Side-chain swaps in a nanobody against a bacterial methyltransferase

The target was a bacterial nucleotide-binding methyltransferase, or possibly one domain of it. The site comprised strand residues, including I12, S14, K84, M107 and I109, and an adjoining loop and helical stretch running from E85 to F102.

Target sequence: MHHFLKANGTFIFSIEHPVFTAEGSQDFIYDEDGNIISFPVDHYFDSGKRTVHFLGQDMTKYHRTITQYFESLRQNGFRVDQLKEPTPGEEMQDIPGMRDEFRRPMMLIFSATNIK

Starting nanobody: QVQLVESGGGLVQAGDSLRLSCAASGLTLSLYNMGWFRQAPGREREFVASIFVINGRTYGTDSVKGRFAISRDNAKNTMYLQMNSLKPEDTAVYYCAAQDLLSDRSRFDYWGQGTQVTVSS

Residues were numbered sequentially along each chain, without an antibody scheme. All structures and binding outcomes were computed, not measured. Each candidate was built on and compared with the incumbent, the best design so far.

Candidate 1 combined I54V in CDR2 with L102D in CDR3. I54 had touched target S14, I15, E16 and M107, and L102 target I12, K84 and I109. The variant was predicted to be far less able to bind. It could not be placed reliably, so no contacts explained the loss.

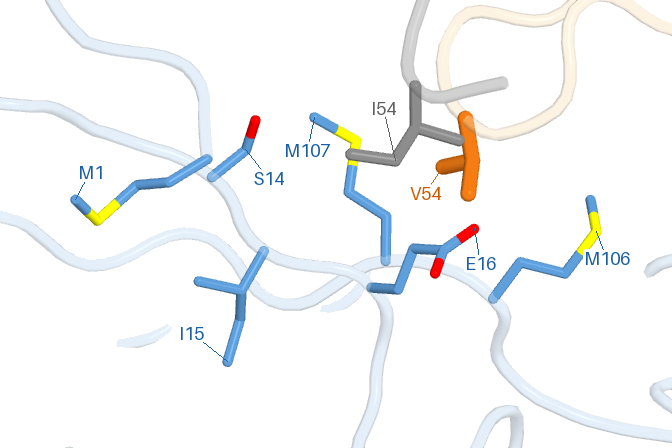
I54V near target S14, E16 and M107, with the old side chain gray, the new one orange and target residues blue. Here and below, any dashes link polar atoms that lie close in one sampled model; the description keeps to bonds found in a majority of the models.

Candidate 2 paired I54Y with L101F in CDR3, where leucine had rested against target P86, M107 and I109. Applied to the incumbent, these swaps were predicted to be highly detrimental to binding. No dependable pose emerged; the two rings may have crowded the strands.

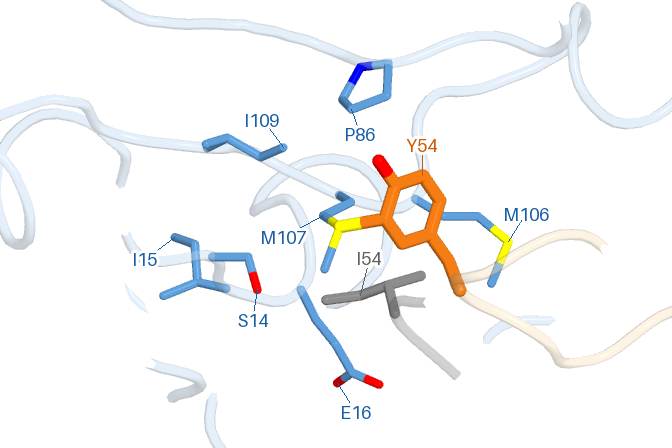
I54Y near target S14, E16 and M107.

Candidate 3 carried S106F and F108N in CDR3. S106 had hydrogen-bonded to target T87 and, backbone to backbone, E90, while F108 had lain against target G89, E91 and M92. The pair seemed to diminish predicted affinity sharply. The pose was uncertain, but losing a hydrogen-bonding side chain or a packing ring could have been responsible.

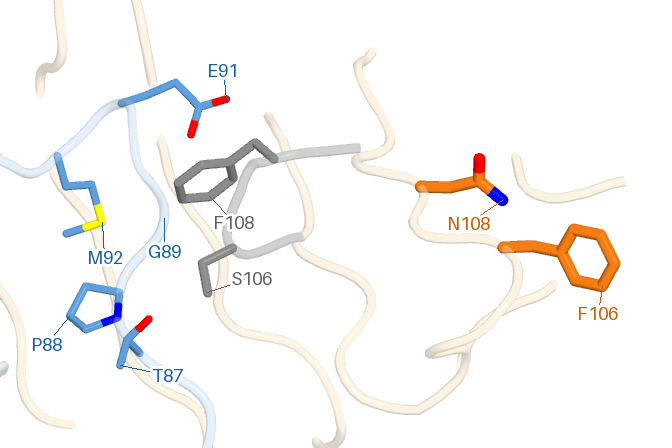
S106F and F108N overlaid on the earlier pose, near target T87, E91 and M92.

Candidate 4 joined L101R to F52I in CDR2, whose phenylalanine had contacted target P88, M92, M98 and M106. Modelled binding showed a large regression from the incumbent. No pose was credible; a charge and a smaller side chain were plausibly poor matches for these nonpolar surfaces.

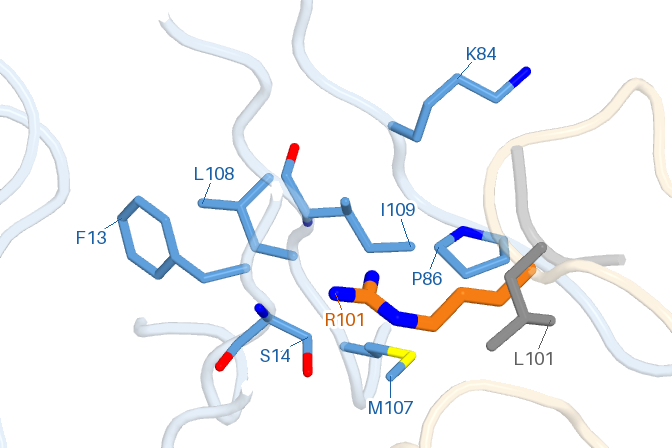
L101R overlaid on the earlier pose, near target P86, M107 and I109.

Candidate 5 introduced L101Q and S103E. Beside the nonpolar contacts of L101, S103 had only grazed target K84. The variant was expected to be much less able to bind. Its placement was unresolved, and suspicion fell on the loss of L101, common to three unfavorable pairs.

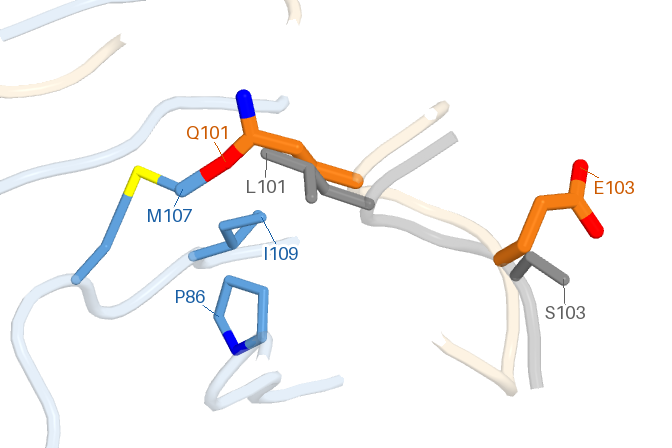
L101Q and S103E near target P86, M107 and I109.

Candidate 6 made L31N in CDR1 and Q99W in CDR3. L31 had touched target L5 and I12, and Q99 had hydrogen-bonded to the target backbone at T87 and G89. These swaps were predicted to be detrimental to binding. No firm pose resulted, perhaps because asparagine offered less nonpolar surface or tryptophan could not reproduce those bonds.

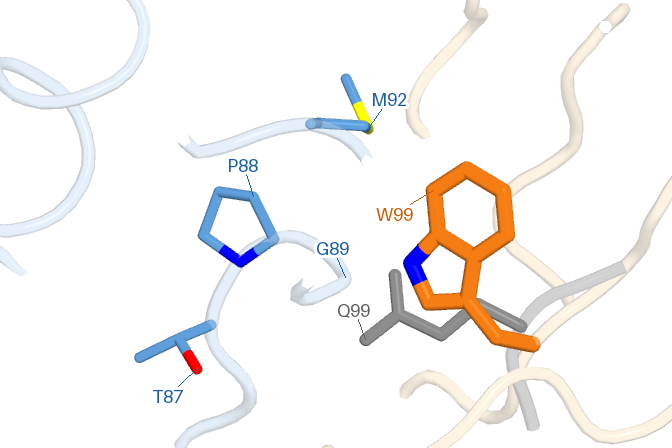
Q99W overlaid on the earlier pose, near target T87 and G89.

Candidate 7 coupled I54M, facing the S14 strand, with Y59F in CDR2. Y59 had contacted target M92 and M98 and hydrogen-bonded to target E101. The pair seemed to leave predicted affinity about intact, and the incumbent stayed. M54 retained target E16 and M107, and F59 only M98, suggesting that the tyrosine's hydrogen bond was dispensable.

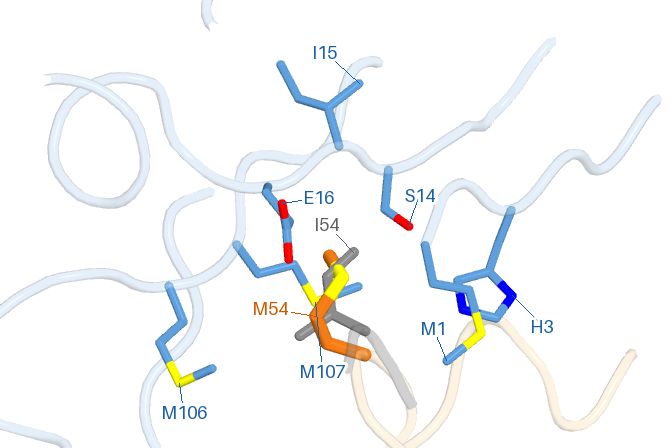
I54M near target E16 and M107.

Candidate 8 combined V53H in CDR2 with L102Q. V53 had touched target M107, and L102 target I12, K84 and I109. Computed binding showed essentially no change from the incumbent, which was retained. H53 kept M107 and hydrogen-bonded to target S14, while Q102 kept only I12. Both positions apparently tolerated polar residues.

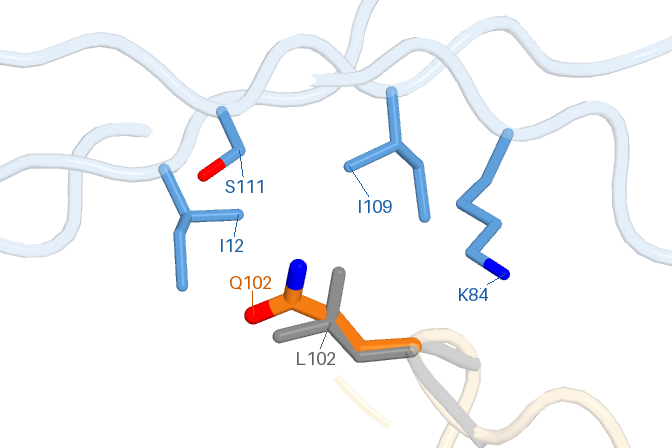
L102Q near target I12, K84 and I109.

Candidate 9 paired T28A in CDR1 with F52R. T28 had merely brushed target L5, whereas F52 had sat among the target's P88 and methionines. The variant was predicted to be far less able to bind. It lacked a trustworthy pose; replacing the well-packed ring seemed the likelier cause.

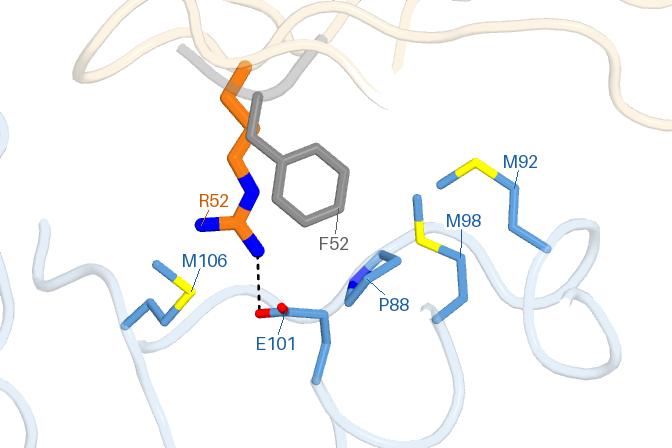
F52R near target P88, M92, M98 and M106.

Candidate 10 carried S106E and R107K. S106 had bonded to target T87 and E90, and R107 had skimmed target G89, E90 and E91. Applied together, the swaps were predicted to harm binding. The pose remained doubtful, although the new glutamate might have been repelled by the target's two.

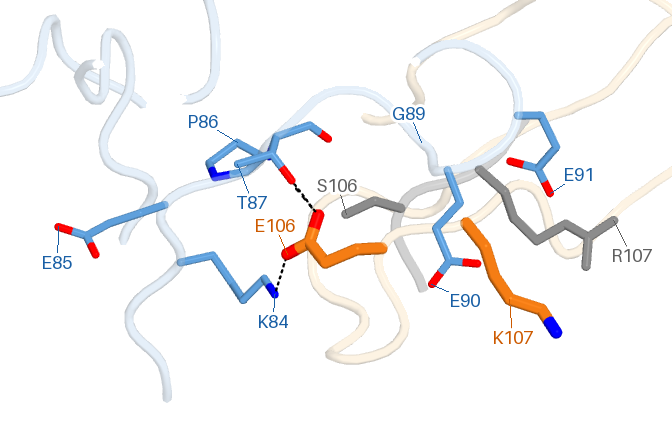
S106E and R107K near target T87, E90 and E91.

Candidate 11 joined S30N in CDR1 to L102D. S30 had touched target H3, and L102 target I12, K84 and I109. The pair seemed to enhance predicted affinity and was carried forward. N30 met target H2, while D102 kept I12 and formed salt bridges with target K6 and K84. Binder N55 also gained a hydrogen bond to target E16. Charge pairing plausibly helped, but L102D had fared badly alongside I54V, so context evidently mattered.

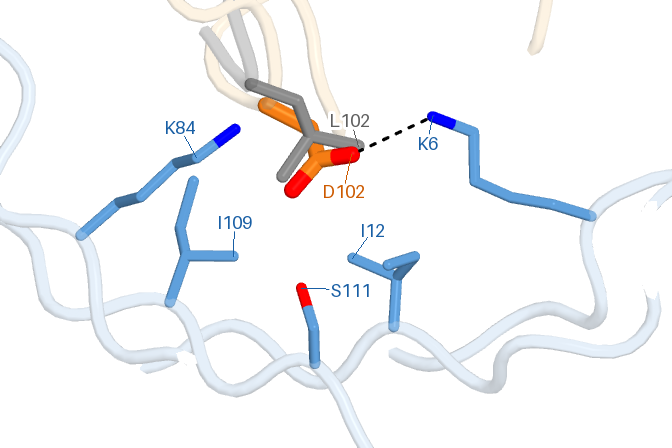
L102D near target K6, I12 and K84.

Candidate 12 introduced I54H and R107T. In the new incumbent, I54 had contacted target H2, S14, I15 and M107, and R107 had formed a salt bridge with target E90. Modelled binding regressed steeply from the incumbent. The pose shifted, taking H54 to target F20 and M106, and T107 to target E91 and M92. Losing the S14 strand contacts or the salt bridge may have been costly.

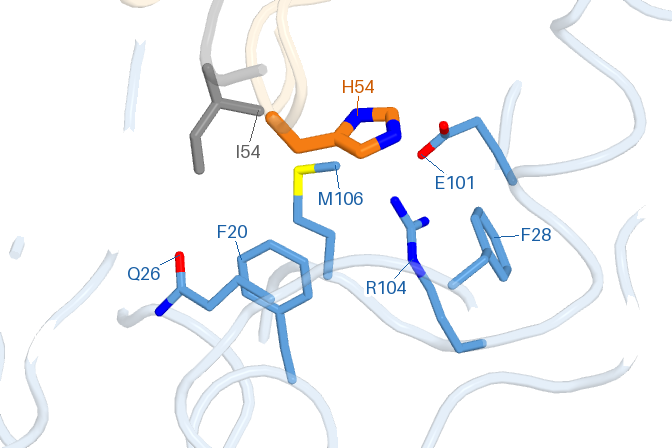
I54H near target F20 and M106, with the old binder overlaid on the new pose.

Candidate 13 made N33R in CDR1 and S106N. N33 had scarcely reached target M92, and S106 had bonded to target T87 and E90. The variant was expected to be better able to bind and became the incumbent. In a shifted pose, R33 lay against M92 and hydrogen-bonded to the T87 backbone. N106 kept the serine's bonds and added one to the target's P88 backbone. Either polar side chain could have helped by engaging this loop.

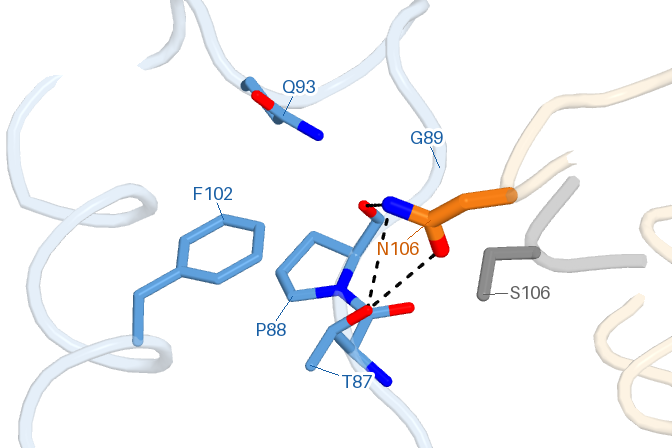
S106N near target T87, P88 and G89.

Candidate 14 coupled I54V with D104Y in CDR3. I54 had by then settled against target I12, F13, S14 and I109, while D104 had no lasting contact. The swaps were predicted to be beneficial for binding, and both were kept. V54 touched the same residues, and Y104 none steadily. Binder D100 gained a salt bridge with target K84, though N106 lost its bond to target P88. The swapped residues' contacts did not explain the gain, but valine, part of the first candidate's loss, was evidently acceptable in this pose.

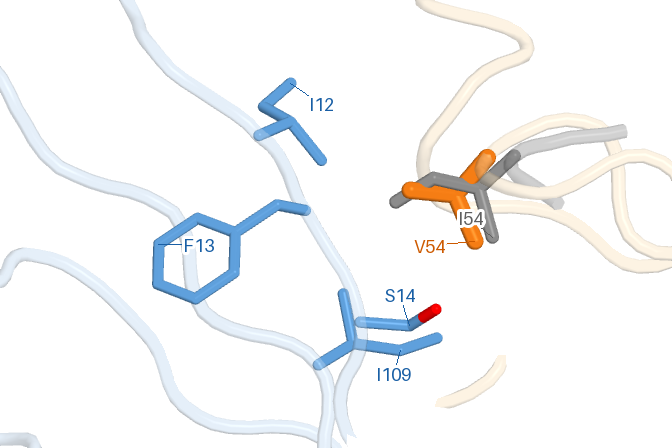
I54V near target I12, F13, S14 and I109.

Candidate 15 combined F52W and L101Y. F52 had rested on target P86 and M107, and L101 on target K84 and P86. The pair seemed to diminish predicted affinity greatly. W52 kept its partners, but the pose shifted, Y101 moved to target I12 and I109, and binder N30 and L31 lost I12. The larger side chains may have displaced CDR1.

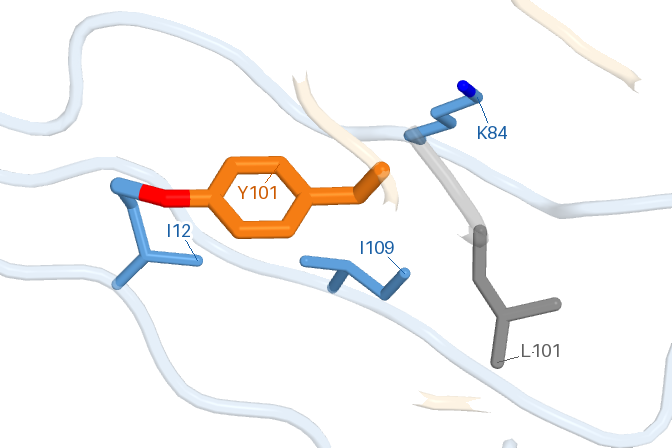
L101Y near target I12, K84 and I109, with the old binder overlaid on the new pose.

Candidate 16 paired V54I with L101D. V54 had contacted target I12, F13, S14 and I109, and L101 target K84 and P86. Predicted binding fell far below the incumbent's, and no reliable pose was found. Because isoleucine had served at 54 before, L101D was the likelier cause, despite the nearby lysine.

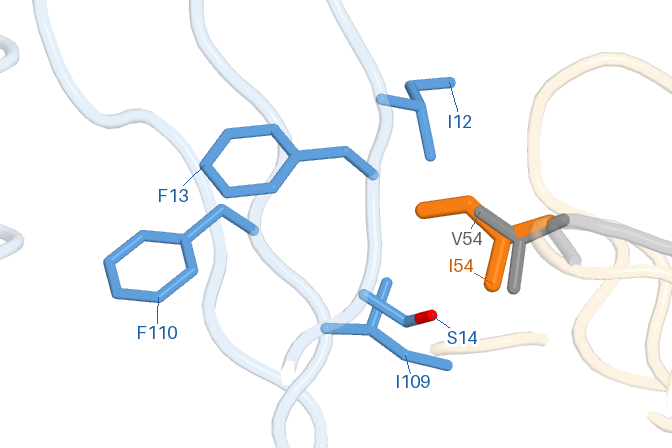
V54I overlaid on the earlier pose, near target I12, F13, S14 and I109.

Candidate 14 was the best design overall, carrying S30N, N33R, I54V, L102D, D104Y and S106N. Its modelled interface was confident, and its predicted binding far exceeded that of the starting nanobody.

Final sequence: QVQLVESGGGLVQAGDSLRLSCAASGLTLNLYRMGWFRQAPGREREFVASIFVVNGRTYGTDSVKGRFAISRDNAKNTMYLQMNSLKPEDTAVYYCAAQDLDSYRNRFDYWGQGTQVTVSS

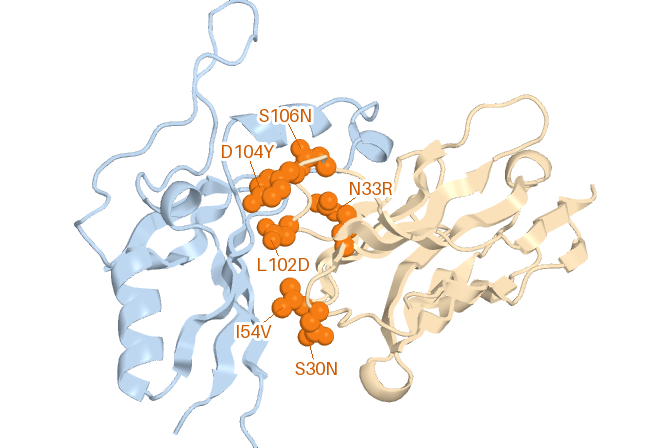
The final complex, with the target pale blue, the binder pale orange and side chains differing from the start as orange spheres.

Although swaps were always tested in pairs, the predictions favored a recognizable pattern. On the target's strands, they favored nonpolar binder residues: leucine at 31 against I12, an aliphatic residue at 54 beside S14, and F52 and L101 around P86. Target K84 was met by binder aspartates at 100 and 102. The target's T87–E90 stretch suited hydrogen-bonding residues, namely binder R33, Q99 and N106, while binder F37, F47, Y59 and F108 covered target E91, M92, I95 and M98 with aromatic rings. The predictions argued against replacing binder F52 or L101, placing a ring at 54, or putting phenylalanine or glutamate at 106. More tentatively, they also favored leaving binder L31, Q99, R107 and F108 unchanged.